Interviewer: The target is a lipid/polyisoprenoid-binding YceI-like domain-containing protein from Nocardiaceae, possibly just one domain of it: MTTSTNDTLLKTGSWALDTAHSAVGFTIRHLGIAKVRGRFTRFETEFVVDETGAATVGATIHLDSFDTGNPDRDAHVRAADFLDVANRPTLTFRADSPVRVAETFTVAGVATLGERSTPVELEVEWGGVQEFPGTGNRHAGFSATGVIDRTALGVGPTAPGLLANSVRIELDIQLIEPA

The starting design is a 76-residue minibinder: GMSEEERRAYKERFLRLFEENMAQVKTLAEAAELLRQFLIGLVFFPPADYEELRRALNRLAARRMREIARENPAQQ

Where does it sit?

Designer: On a site spanning the target's strands around H30 to V36, helical residues from D72 to V77, and loops carrying D81, F82 and P157 to L163. All structures and binding effects here are predicted, not measured. Each mutant is compared with the template, the best design so far.

Interviewer: What happens with R13→V/L17→Y/I40→K?

Designer: In the binder's first helix, R13 hydrogen-bonds to target L31's backbone and touches I33, while L17 rests on G161 and L162. In its second, I40 meets target D81 and F82. The mutant ranks far lower. It has no reliably predicted placement, so contacts cannot show which substitution is responsible.

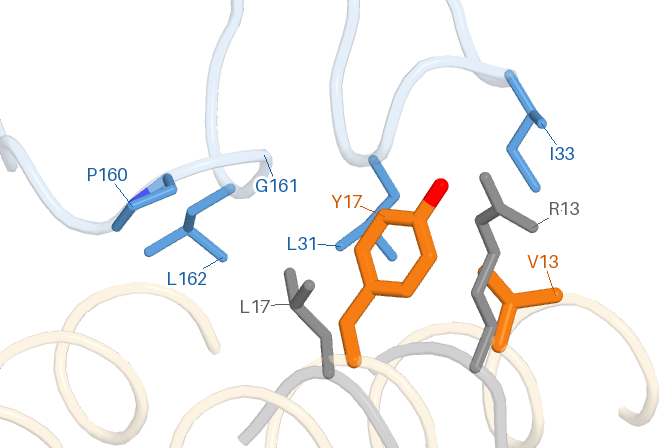
Binder L17→Y/R13→V near target L31, I33 and P160 to L162, with old side chains gray, new ones orange and target residues blue. Throughout, dashed lines are the polar contacts of just the one model drawn; the text follows the consensus of the predictions, so the two can differ.

Interviewer: And L17→Q/G41→Q?

Designer: L17 lies against target G161 and L162; G41, in the second helix, only grazes target H30. This pair ranks lower. Q17 trades target L162 for L31, while Q41 hydrogen-bonds to H30 and reaches P157 and L162. Placing amides against nonpolar residues may cost more than the new bond returns.

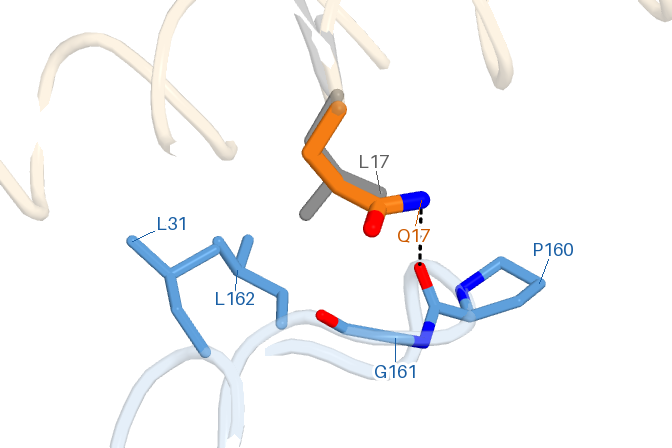
Binder L17→Q beside target L31, P160, G161 and L162.

Interviewer: What about F14→V/G41→A/F44→L?

Designer: First-helix F14 touches target L31 and L162, G41 skims H30, and second-helix F44 nestles among H30, V36, F82 and L163. The result ranks lower. A41 gains target L162, but V14 loses it, and L44 loses H30 and V36 while its backbone bonds to R73. Leucine may underfill the space at 44.

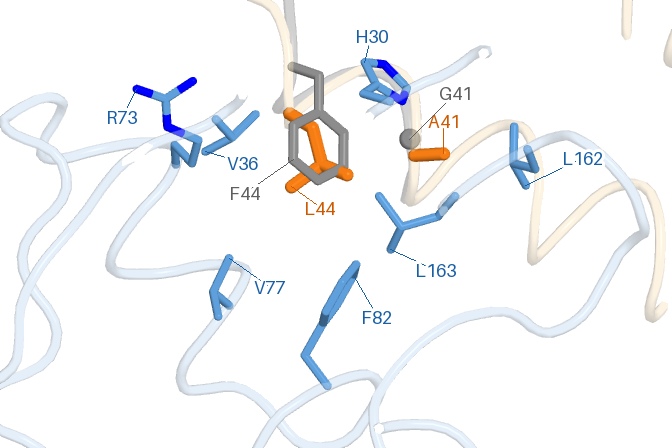
Binder F44→L/G41→A among target H30, V36, R73, F82, L162 and L163.

Interviewer: How does Y10→L/N21→L fare?

Designer: Both are in the first helix. Y10 hydrogen-bonds to target H30 and covers L31, I33 and A34; N21 bonds to target P160's backbone. The mutant ranks higher and becomes the template. L10 keeps the nonpolar contacts, while L21 only brushes target A159 and P160. Leucine plausibly suits these greasy surfaces, but contacts hardly explain the gain: those hydrogen bonds disappear, as does binder R36's salt bridge to target D81.

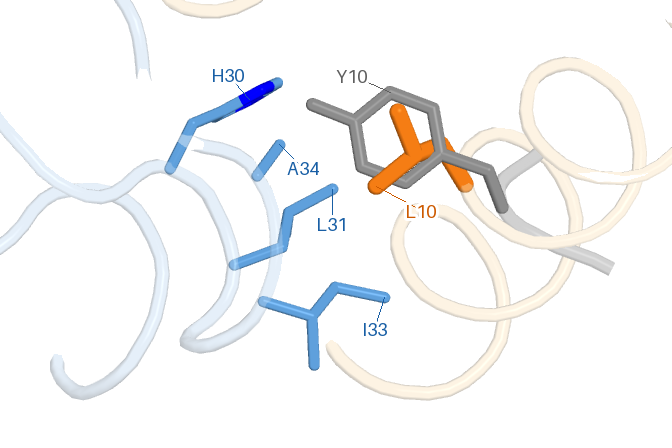
Binder Y10→L against target H30, L31, I33 and A34.

Interviewer: What does Q37→Y/P47→S do?

Designer: Second-helix Q37 lies along target P157 to A159, hydrogen-bonding to T158 and the loop backbone. Third-helix P47 touches target D72. This one ranks far lower. S47 still meets D72 and Y37 still meets P157 and A159, but the hydrogen bonds vanish. Tyrosine probably cannot reproduce the amide's fit to that backbone.

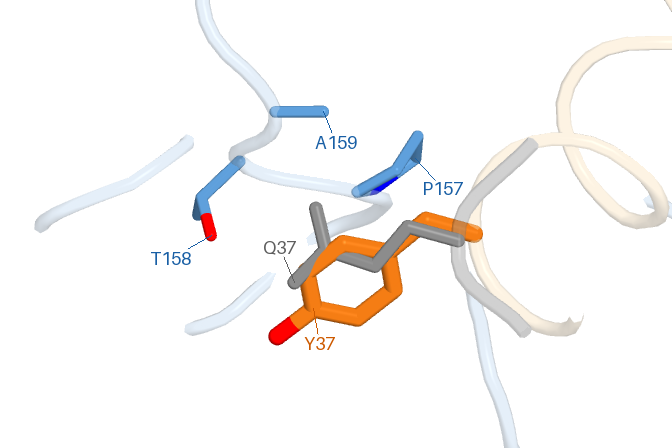
Binder Q37→Y beside target P157, T158 and A159.

Interviewer: And L17→I/F44→E?

Designer: L17 contacts target G161 and L162, and F44 fills the space by H30, V36, F82 and L163. The mutant ranks much lower. I17 makes only glancing contact. E44 keeps target H30 and forms a salt bridge with R73, but leaves the hydrophobic residues. A charge pair seems a poor exchange for that packing.

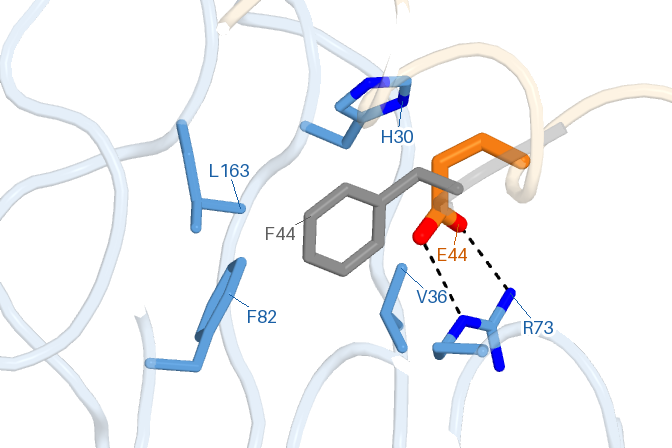
Binder F44→E among target H30, V36, R73, F82 and L163.

Interviewer: What comes of F14→Q/P47→K/Y50→L?

Designer: F14 touches target L31 and L162, P47 touches D72, and third-helix Y50 has no lasting target contact. Together the substitutions rank higher, and all enter the template. Q14 keeps target L31, L50 stays off the interface, and K47 forms a salt bridge with D72. Binder F44 and F45 also gain target R73 and L31, respectively. The charge pairing may help, though its share is not isolated.

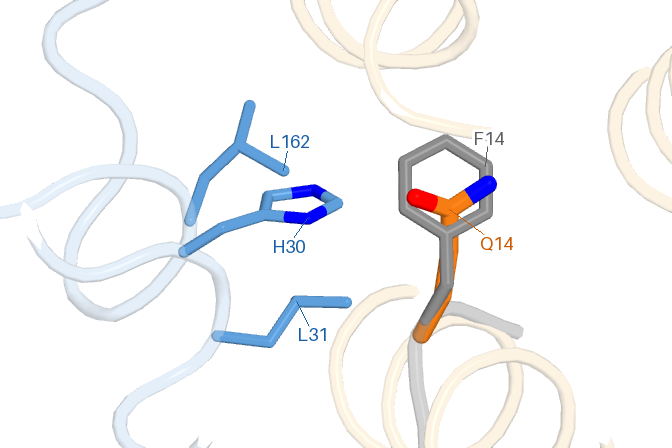
Binder F14→Q near target H30, L31 and L162.

Interviewer: How about G41→F/V43→Y?

Designer: G41 scarcely reaches target H30, while second-helix V43 leans on R73 and H76. The pair ranks far lower. F41 contacts target H30, F82, P157, L162 and L163, and Y43 keeps only H76. Meanwhile, binder F44 loses target L163, and binder Q37 and F38 lose A159. The added bulk may displace its neighbors.

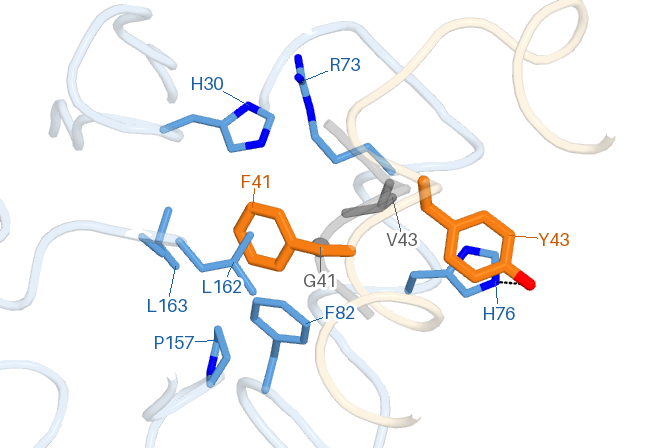
Binder V43→Y/G41→F with target H30, R73, H76, F82, P157, L162 and L163.

Interviewer: And R13→Y/R36→P?

Designer: In this template, R13 touches target L31, and second-helix R36 again pairs with target D81. The mutant ranks far lower, with no dependable model of the complex. Proline removes the charge and tends to disrupt helices, which is one possible cause.

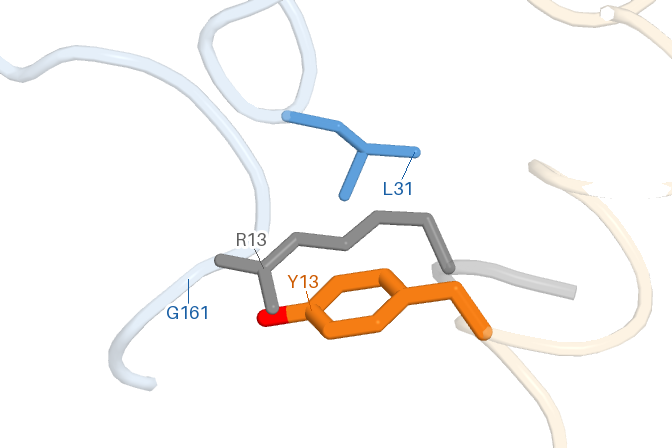
Binder R13→Y near target L31 and G161.

Interviewer: Where does E4→P/G41→A/A48→E land?

Designer: First-helix E4 and third-helix A48 make no consistent target contact, and G41 just brushes target H30. It ranks about level, so the template stays. P4 and E48 remain uninvolved. A41 picks up target L162 while binder Q37 and F38 lose A159, perhaps an even trade.

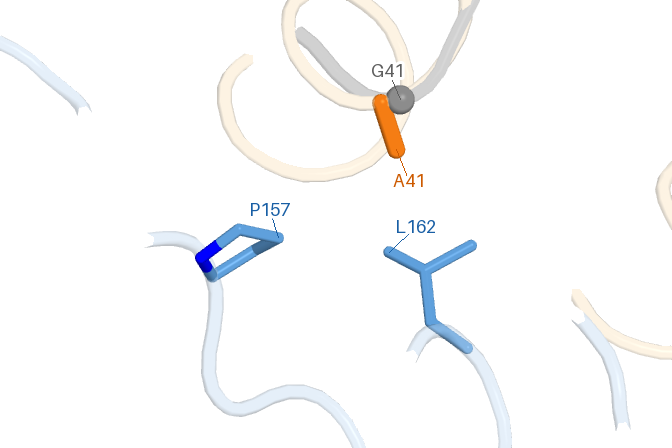
Binder G41→A beside target P157 and L162.

Interviewer: What about Q14→F/Q37→M/F44→M?

Designer: Q14 touches target L31, Q37 bonds to T158 and A159, and F44 contacts H30, V36, R73, F82 and L163. This mutant ranks lower. F14 regains target L162, but M37 lies on the loop without hydrogen bonds, and M44 loses R73 and F82. Methionine's flexible chain may be an incomplete replacement for either an amide or a ring.

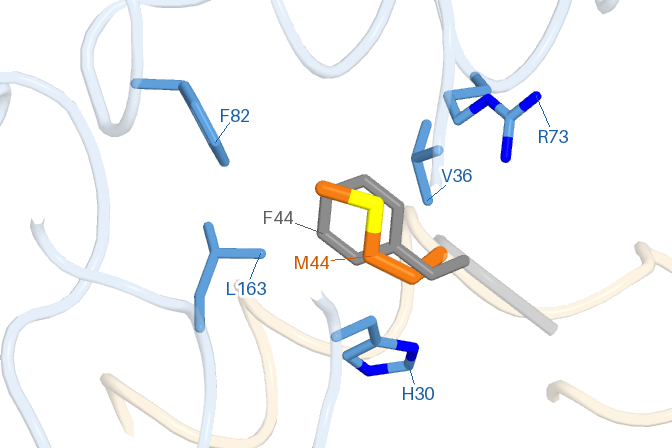
Binder F44→M among target H30, V36, R73, F82 and L163.

Interviewer: And L10→I/L17→I/L34→F?

Designer: L10 covers target L31, I33 and A34, L17 meets G161, and second-helix L34 grazes A159. The combination ranks far lower, and its position on the target is too uncertain to read. Isoleucine branches near the backbone and suits helices less well than leucine, but the larger residue at 34 could also matter.

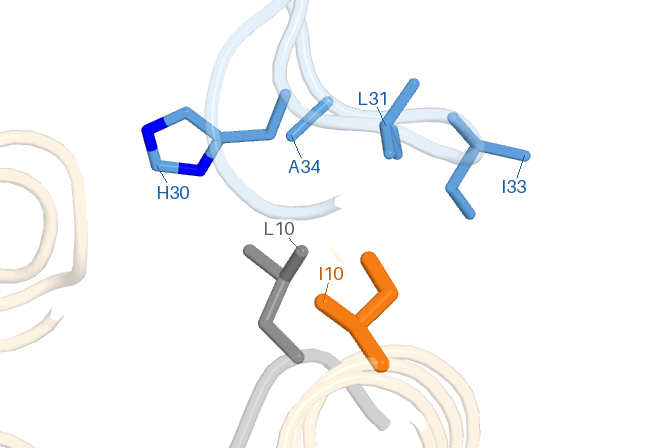
Binder L10→I near target H30, L31, I33 and A34.

Interviewer: What happens with Q37→R/F38→Q?

Designer: Q37 hydrogen-bonds to target T158 and A159, and its neighbor F38 rests on A159 and L162. These rank much lower, leaving no trustworthy arrangement to inspect. Changing both may undo the polar and nonpolar fit to the same loop.

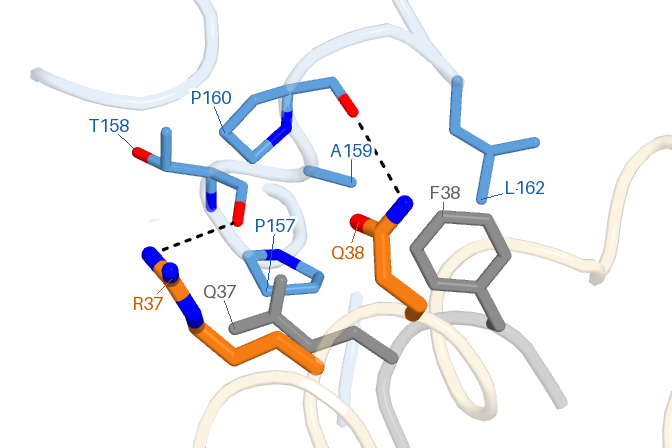
Binder Q37→R/F38→Q along target P157 to P160 and L162.

Interviewer: How does L10→Q/Q14→T/F44→A do?

Designer: L10 spans target L31, I33 and A34, Q14 touches L31, and F44 reaches from H30 to F82 and L163. It ranks far lower. Q10 bonds to target H30's backbone but loses I33 and A34, T14 hardly makes contact, and A44 retains only H30. The binder's backbone gains hydrogen bonds to target H30, R73 and H76, which apparently cannot offset the lost hydrophobic contact.

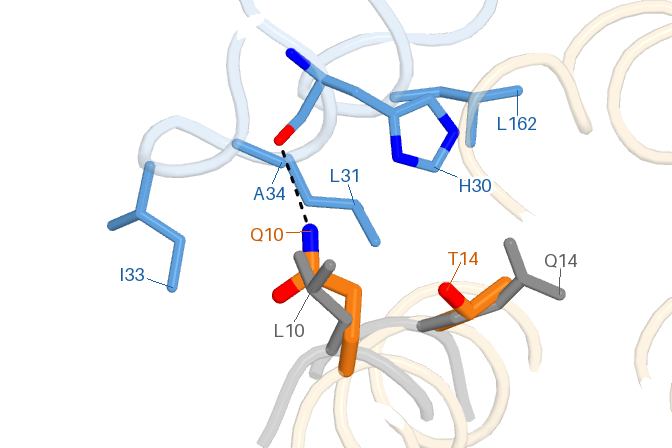
Binder L10→Q/Q14→T near target H30, L31, I33, A34 and L162.

Interviewer: And G41→A/F45→H/A48→E?

Designer: G41 skims target H30, F45 in the binder's loop touches H30 and L31, and A48 has no stable target partner. The mutant ranks higher and becomes the template. A41 meets target L162, H45 keeps H30, and E48 stays clear. Since A41 and E48 also appear in the mutant that ranks level, the smaller, more polar H45 may be helping. However, that mutant also carries E4→P, so the comparison does not isolate it.

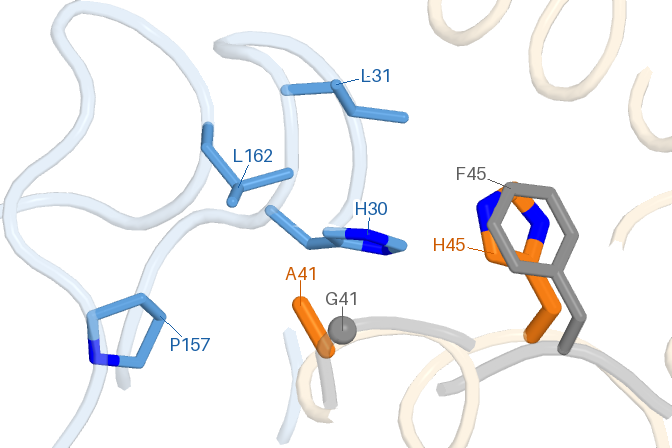
Binder F45→H/G41→A beside target H30, L31, P157 and L162.

Interviewer: Which design is best overall?

Designer: That one, which ranks far higher than the start and has a confidently predicted interface. It carries Y10→L/F14→Q/N21→L/G41→A/F45→H/P47→K/A48→E/Y50→L, giving: GMSEEERRALKERQLRLFEELMAQVKTLAEAAELLRQFLIALVFHPKEDLEELRRALNRLAARRMREIARENPAQQ

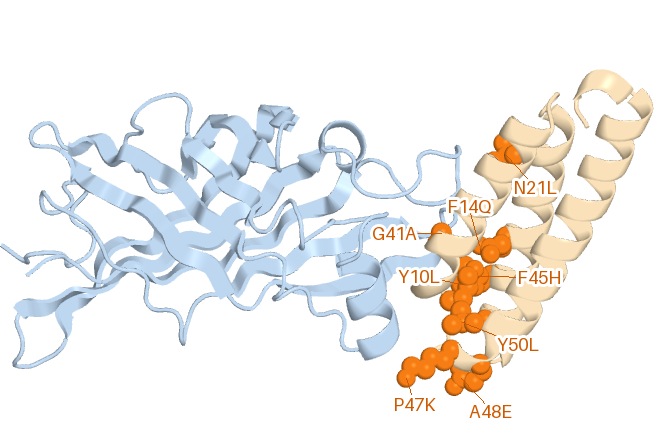
The final complex, with the target pale blue, the binder pale orange and side chains that differ from the start as orange spheres.

Interviewer: What does this target want from a binder?

Designer: The substitutions come in groups, so individual preferences are inferences. The predictions favor phenylalanine at binder position 44 against target V36, F82 and L163, and glutamine at 37 bonding to the backbone of T158 and A159. Around these they favor nonpolar contacts: binder L10 on target L31, I33 and A34, binder L17 and F38 on L162, and binder I40 on F82. Positive side chains at 36 and 47 complement target D81 and D72, while binder R13 bonds to L31's backbone and binder H45 meets H30.

The predictions also favor keeping position 41 small and avoiding proline at 36, smaller or charged replacements at 44, and loss of the amide at 37. Extra contacts seem to offer little when they come at the expense of the hydrophobic packing or the fit along the target's loop.